Our target is cytochrome c-553I: MISKLGKSGGYLVAFLATAMLFHSSPLQAAAAGSGVRSENGKYLDKDDVPTYNVKEDGTVDWYTYNGYRRYHQYCHVCHGPDALGSSFAPPLKDTLTDMTYEQFQEIVVNGRTVITTSKQNVMPAFGDNLNVMCFLDDLYAYVKARSDDAIPRGRPQKKEAKSDQTRKEEDECYGG

Our starting point is a 63-residue minibinder: RKKKMSEEEREKYIREFRKAADEGDLESAMRIQQFIDENFDEDDENYLYAMDQFEEIADEIFQ

Predicted structure:
Amino acid sequence: MISKLGKSGGYLVAFLATAMLFHSSPLQAAAAGSGVRSENGKYLDKDDVPTYNVKEDGTVDWYTYNGYRRYHQYCHVCHGPDALGSSFAPPLKDTLTDMTYEQFQEIVVNGRTVITTSKQNVMPAFGDNLNVMCFLDDLYAYVKARSDDAIPRGRPQKKEAKSDQTRKEEDECYGG
Amino acid sequence: RKKKMSEEEREKYIREFRKAADEGDLESAMRIQQFIDENFDEDDENYLYAMDQFEEIADEIFQ
Repeated sequence: MISKLGKSGGYLVAFLATAMLFHSSPLQAAAAGSGVRSENGKYLDKDDVPTYNVKEDGTVDWYTYNGYRRYHQYCHVCHGPDALGSSFAPPLKDTLTDMTYEQFQEIVVNGRTVITTSKQNVMPAFGDNLNVMCFLDDLYAYVKARSDDAIPRGRPQKKEAKSDQTRKEEDECYGG
Repeated sequence: RKKKMSEEEREKYIREFRKAADEGDLESAMRIQQFIDENFDEDDENYLYAMDQFEEIADEIFQ
């Protein structure tokens, strides 16, 4: 059936053949912003900034998966599900492209208030909330993955296991 | 030592989250999610279902 490609009048058949070819694509290069190395399951880019790793079968690294969870616990009511924005706050999927990692951290820690003649936009400060502060790298990796279109909407279905070192670091952050 | 979420608890939190969202009460919506994060096992089926429902509710109401 798909073999009917080729003539200018037969594009409906070509569309079907194109759809079938997606699943046969060869190994793809890693997505932009993909990590160049990892330490205990945390992926880092060439500048040692936290980032995501998504394997060919869709498996995400632990930090990106956990970033999804933390985003949907503390961020999505304002920034919308899947970083897509809402009436209360802009889409982080888009606005992250204009931020450094350090700017992202500073805004989450200290919050931000923008007052105009018609309304006041408030990003609350999370600096006193360990459930956010212990996971800034996780949050950044997730939003970066969304910003780069490296993962689709929704909860990642496959993830790498949380390392013992990651577990220890989390415990220290909560108890430190 | 986080605990399992019962089906009754799950439905209560979904109702409370929807009420907060309908009222535009973002602080209460966030507090519900923080409480759940602090008290329930992150791999629990009812926890995951509630989290997915919170996403759908936010997508419906806060566009």

The site combines a helical stretch of the target, from Y68 to C78, with loop residues including P81, S87, F88, R153 and R155. Residues numbered 68 or above are always the target's, and all substitutions are in the binder. Every verdict on binding is read from a predicted interface, so structures and outcomes alike are computed, not measured. Each design is built on, and compared with, the best one so far, which we call the template.

## Design 1: positions 37 and 55

We begin with D to N at position 37 and E to P at position 55. In the binder's second helix, D37 forms salt bridges with R69 and R70 and hydrogen bonds with Q73 and Y74. In the third, E55 hydrogen-bonds to Y68 and rests on H72, near the like-charged D82.

The pair is predicted to be advantageous and becomes the template. N37 hydrogen-bonds to the backbone of Q73 and lies against Q73 and Y74, while P55 meets H72, H76 and P81. The binder's E42 picks up the salt bridge to R70. Relieving repulsion near D82 may help, but we cannot credit either substitution alone.

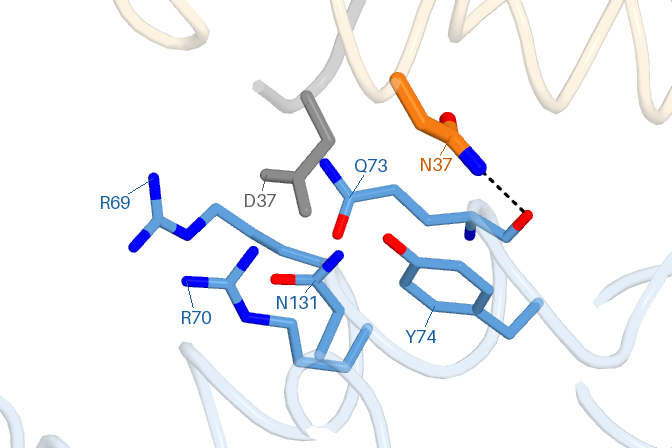
D to N at position 37 near R69, R70, Q73 and Y74, with the old side chain gray, the new one orange and target residues blue. Throughout, dashed lines are the polar contacts of just the one model drawn; the text counts only contacts that most of the models share.

## Design 2: positions 48 and 55

Next come L to I at position 48, which grazes R155, and P to G at position 55, which sits against H72, H76 and P81.

Predicted binding is much weaker. I48 still grazes R155, but G55 only brushes H76 and P81. Losing the proline ring's packing is a plausible cause, though isoleucine may contribute.

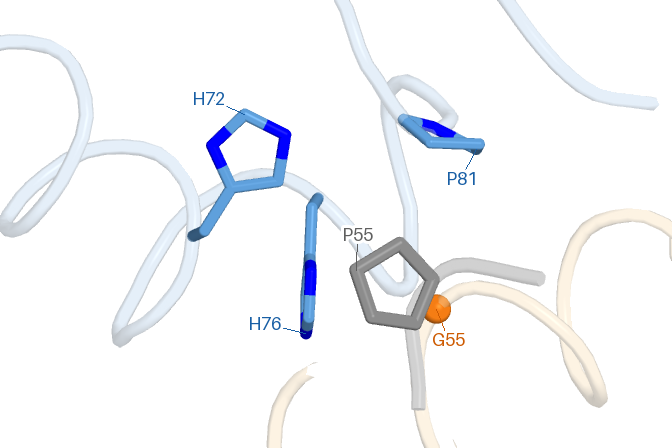
P to G at position 55, with H72, H76 and P81.

## Design 3: positions 33 and 54

Here we make Q to H at position 33 and F to D at position 54. Q33 hydrogen-bonds to H76 and contacts Q73 and V77, whereas F54 hardly reaches H76.

Together they are predicted to be severely damaging, and no reliable binding arrangement emerges. Histidine may fit the glutamine's place poorly, or aspartate may unsettle the binder's third helix.

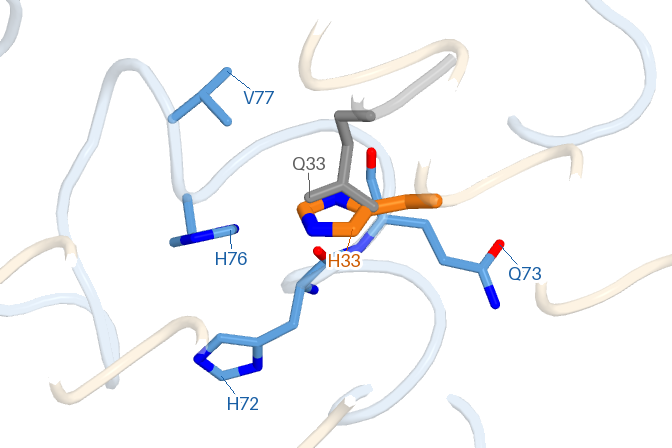
Q to H at position 33, with H72, Q73, H76 and V77.

## Design 4: position 58

Now we try A to V at position 58, in the third helix, where alanine just brushes H76.

This design is predicted to bind more tightly, so we carry it forward. V58 packs against P81, although Q33 loses touch with V77. The larger nonpolar side chain probably suits the target's proline ring.

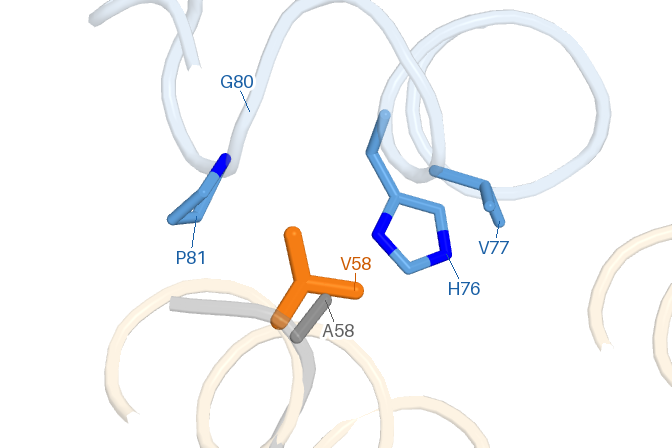
A to V at position 58, with H76, V77, G80 and P81.

## Design 5: positions 51 and 63

We pair M to F at position 51 with Q to R at position 63. M51 lies against H72 and Q73, and the terminal Q63 skims S86 and S87.

The model has this design binding far more weakly. F51 contacts Y68, R69 and H72, and R63 skims S87. N37 loses its backbone hydrogen bond, and E42 its bridge to R70. The rigid ring may disturb the fit, though its effect is not isolated.

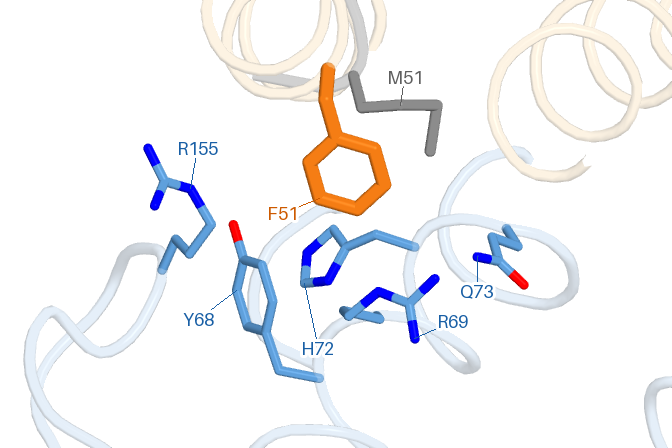
M to F at position 51, with Y68, R69, H72 and Q73.

## Design 6: positions 17 and 38

The substitutions are F to L at position 17 and E to D at position 38. F17 reaches from the first helix to V77, while E38 has no lasting contact with the target.

The combination is predicted to be very damaging, leaving the binder's placement uncertain. Suspicion falls on position 17, since it touches the target.

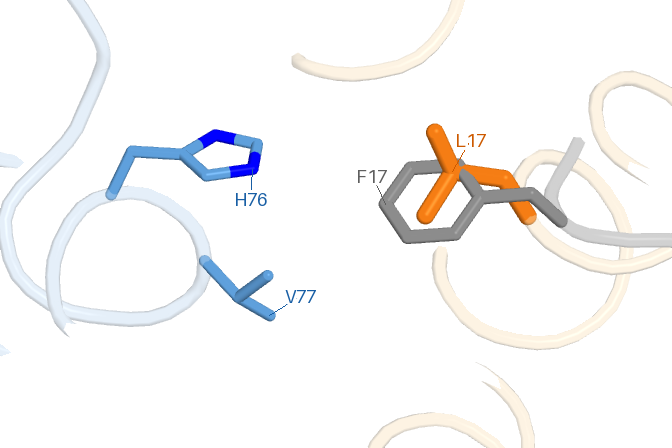
F to L at position 17 near H76 and V77, with the variant overlaid on the template's pose.

## Design 7: position 17

Now F to L at position 17 comes alone, replacing the ring that rests on V77.

Again, predicted binding is far weaker, with no dependable pose. This substitution is therefore sufficient for the loss. Hydrophobicity alone seems inadequate, and the ring's size or shape probably matters.

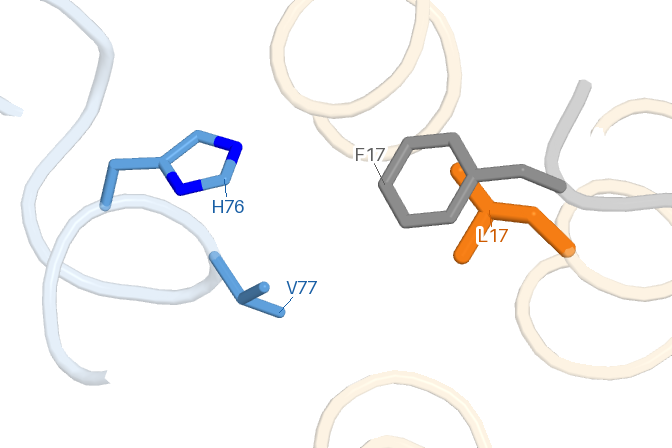
F to L at position 17, with H76 and V77.

## Design 8: position 26

We turn to L to E at position 26, in the second helix, where leucine nestles against C78 and F88.

The substitution is predicted to be strongly damaging. E26 touches V77 and C78 but leaves F88, and N37 and E42 lose polar contacts. A carboxylate is probably costly on this nonpolar patch.

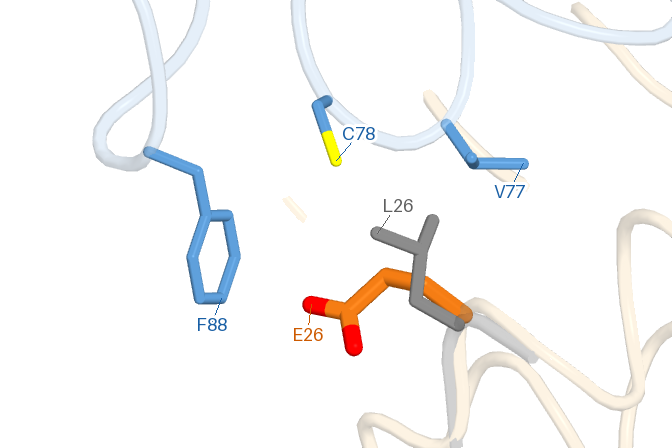
L to E at position 26 near V77, C78 and F88, with the old binder overlaid on the new pose.

## Design 9: positions 51 and 55

Consider M to P at position 51 with P to Y at position 55. M51 contacts H72 and Q73, and P55 contacts H72, H76 and P81.

We see a large drop in predicted binding, and the binder shifts. Y55 hydrogen-bonds to H76 and the backbone of V77, and reaches G80, P81 and S86. But P51 has no stable contact, and the links from F17 to V77, Q33 to H76 and D52 to R155 disappear. Tyrosine's bulk or another proline in the helix could be responsible.

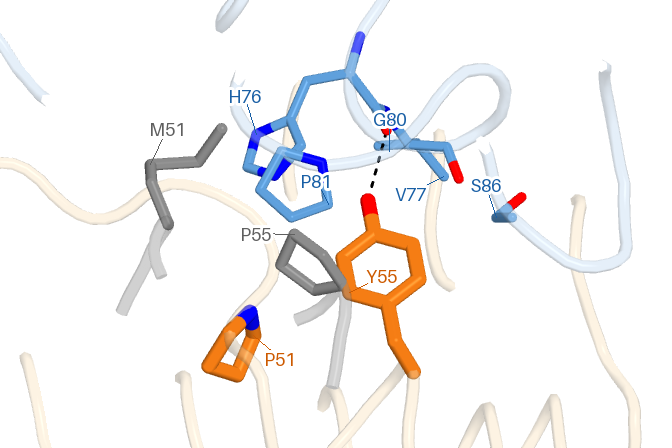
P to Y at position 55 and M to P at position 51, near H76, V77 and P81, with the old binder overlaid on the new pose.

## Design 10: position 33

Take Q to Y at position 33, where glutamine lies on Q73 and hydrogen-bonds to H76.

This design is expected to bind much more weakly. Y33 contacts H72, Q73 and H76 without that hydrogen bond, and L26 comes away from C78 and F88. As with histidine, a ring may be a poor replacement for the flexible amide.

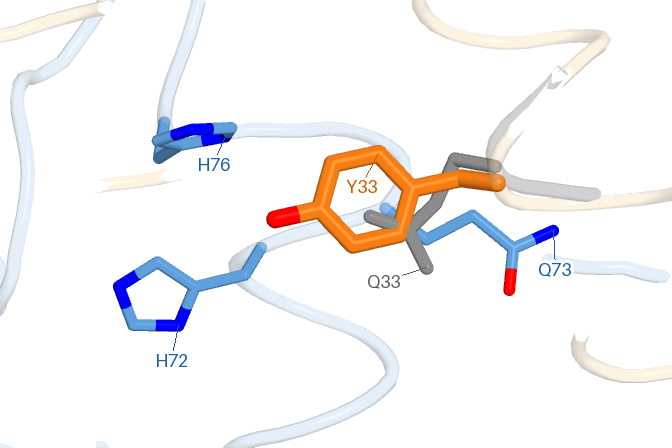
Q to Y at position 33 near H72, Q73 and H76, with the old binder overlaid on the new pose.

## Design 11: position 47

Next is Y to D at position 47, a third-helix residue that hydrogen-bonds to Q73.

The change is predicted to be damaging, though less so than the earlier losses. D47 makes no steady contact, and E42 and M51 also release Q73. Aspartate is probably too short to reach.

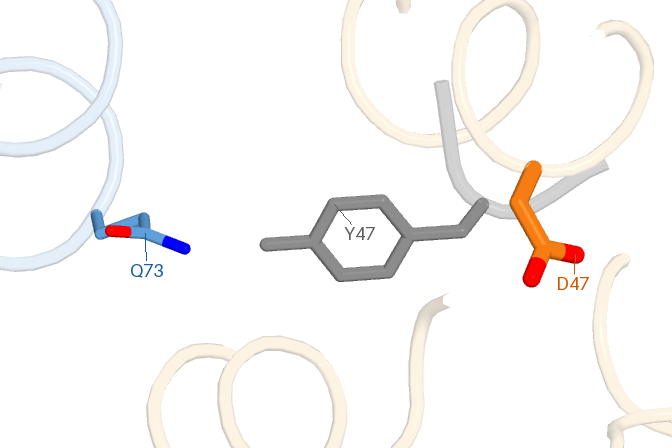
Y to D at position 47, with Q73.

## Design 12: position 17

With F to K at position 17, we revisit the ring on V77.

Modelled binding is far weaker. K17 only grazes H76 and V77, and P55 loses H76. Like leucine, lysine lacks the broad aromatic face that this position appears to need.

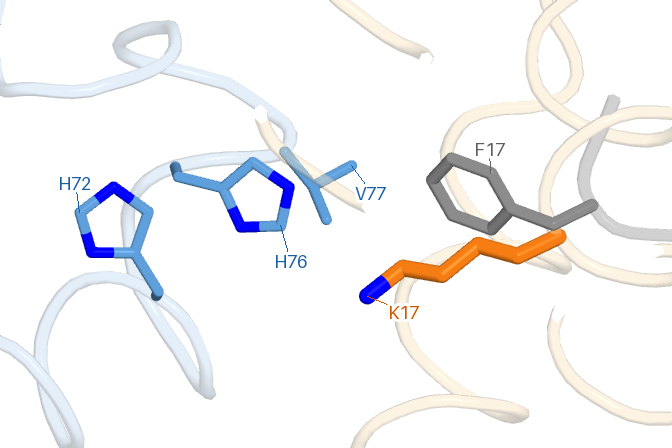
F to K at position 17, with H72, H76 and V77.

## Design 13: position 62

Near the binder's end, we make F to L at position 62. F62 rests on F88, and its backbone hydrogen-bonds to S87.

The prediction is for much weaker binding. L62 still touches F88, but the bonds to S87 are gone. Aromatic packing may be what holds this backbone in position.

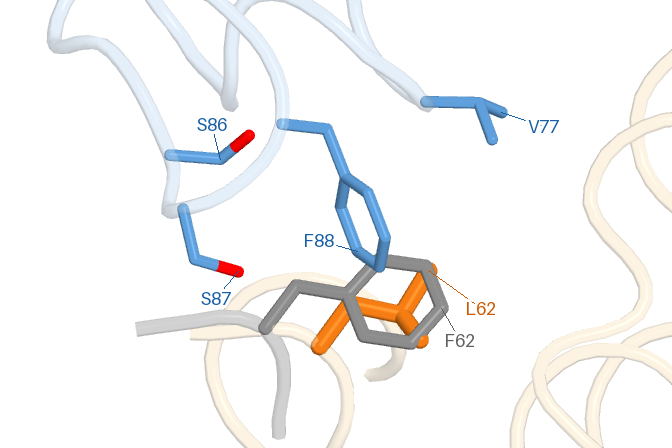
F to L at position 62, with S86, S87 and F88.

## Design 14: position 51

We now test M to H at position 51, the methionine against H72 and Q73.

It is predicted to be highly damaging, and the binder cannot be placed with confidence. Together with the phenylalanine and proline designs, this suggests a preference for a long, flexible, nonpolar side chain.

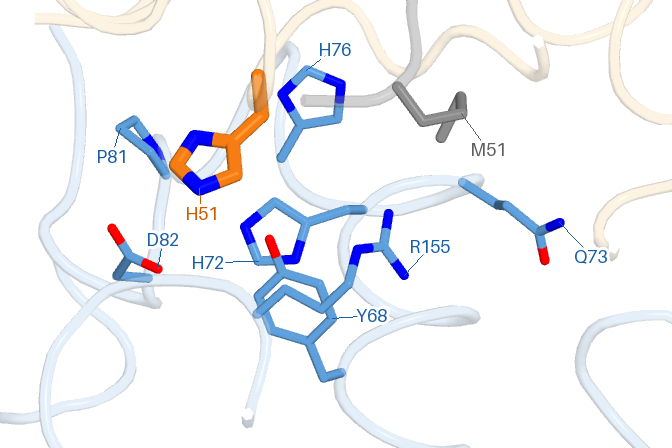
M to H at position 51 near Y68, H72 and Q73, with the variant overlaid on the template's pose.

## Design 15: position 54

Here the substitution is F to L at position 54, which makes only glancing contact with H76.

The design is predicted to bind more tightly and becomes the template. L54 also just glances off H76, while Q33 regains V77. The contacts explain little, but leucine may let the binder's helices settle together better.

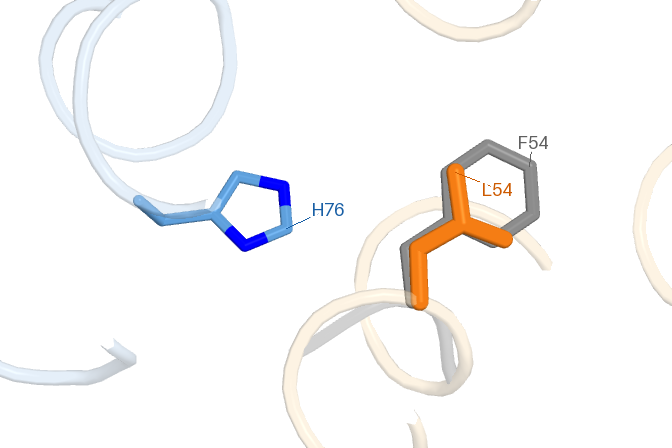
F to L at position 54, with H76.

## Design 16: positions 17 and 48

We combine F to I at position 17, on V77, with L to V at position 48, at the fringe of R155.

Predicted binding falls sharply, and no trustworthy pose appears. That fits the other replacements of F17, although valine's share is unknown.

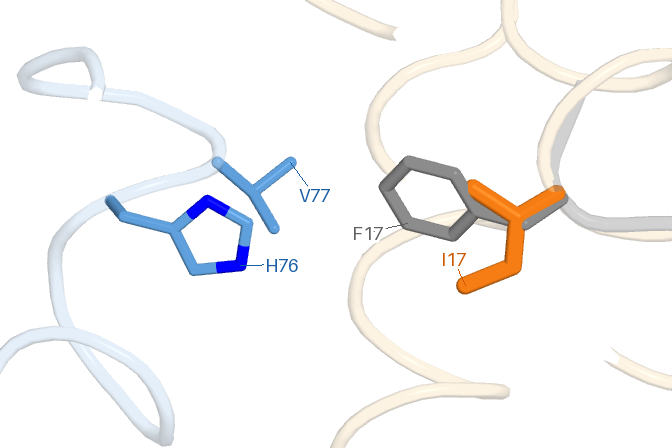
F to I at position 17 near H76 and V77, with the variant overlaid on the template's pose.

## Design 17: position 42

In the loop before the third helix, we make E to M at position 42. E42 forms salt bridges with R69 and R70 and hydrogen-bonds to Q73.

The substitution is predicted to be tolerated, with essentially no change, so the template stays. M42 packs against the same residues, and the binder's D43 now bridges to R69. These contacts probably compensate for the lost charge.

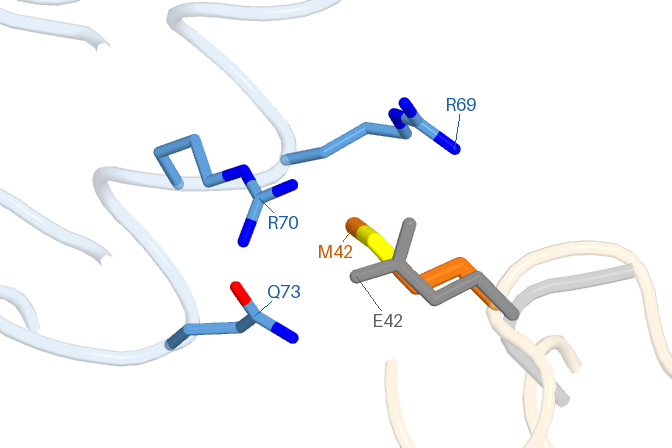
E to M at position 42, with R69, R70 and Q73.

## Design 18: positions 54 and 59

We make L to W at position 54 and D to S at position 59. L54 grazes H76, while D59 rests on P81 and forms a salt bridge with R153.

The pair is predicted to be severely damaging, with no convincing placement on the target. Tryptophan may crowd the binder, and serine cannot form the salt bridge. Either could explain the result.

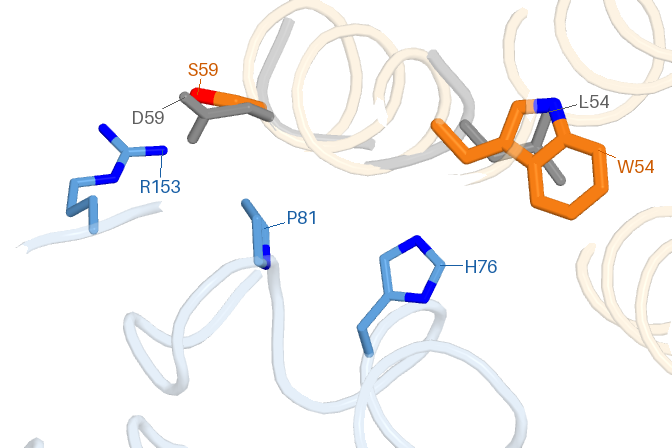
L to W at position 54 and D to S at position 59, with H76, P81 and R153.

## What the target wants

The best design is design 15, which carries N37, L54, P55 and V58: RKKKMSEEEREKYIREFRKAADEGDLESAMRIQQFINENFDEDDENYLYAMDQLPEIVDEIFQ

Its modelled interface is confident, and it is predicted to bind far more tightly than our starting point.

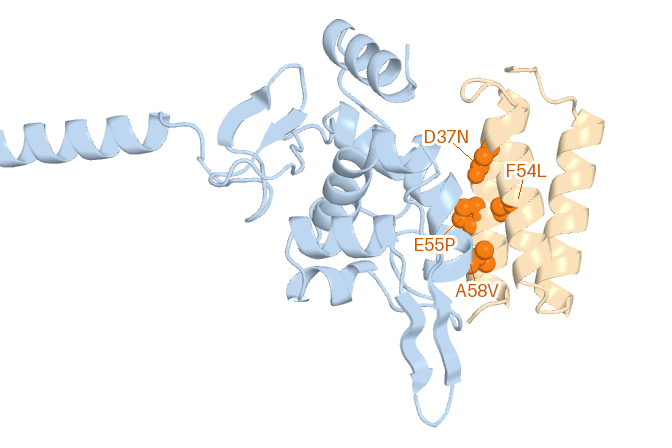
The final complex, with the target pale blue, the binder pale orange and side chains that differ from the start as orange spheres.

The predictions favor nonpolar cover for the target's V77, C78 and F88, with phenylalanine at binder positions 17 and 62 and leucine at 26. Along the target's helix, they favor glutamine at 33 to bond with H76, tyrosine at 47 to reach Q73, and flexible methionine at 51. Asparagine at 37 and proline at 55 are favored as a pair. Modest nonpolar side chains suit positions 54 and 58, with valine at 58 meeting P81.

D52 and D59 retain salt bridges to R155 and R153, though neither is tested alone, and position 42 accepts glutamate or methionine. The predictions argue against removing the rings at 17 and 62, introducing rings at 33 or 51, and placing an acid at 26 or 47.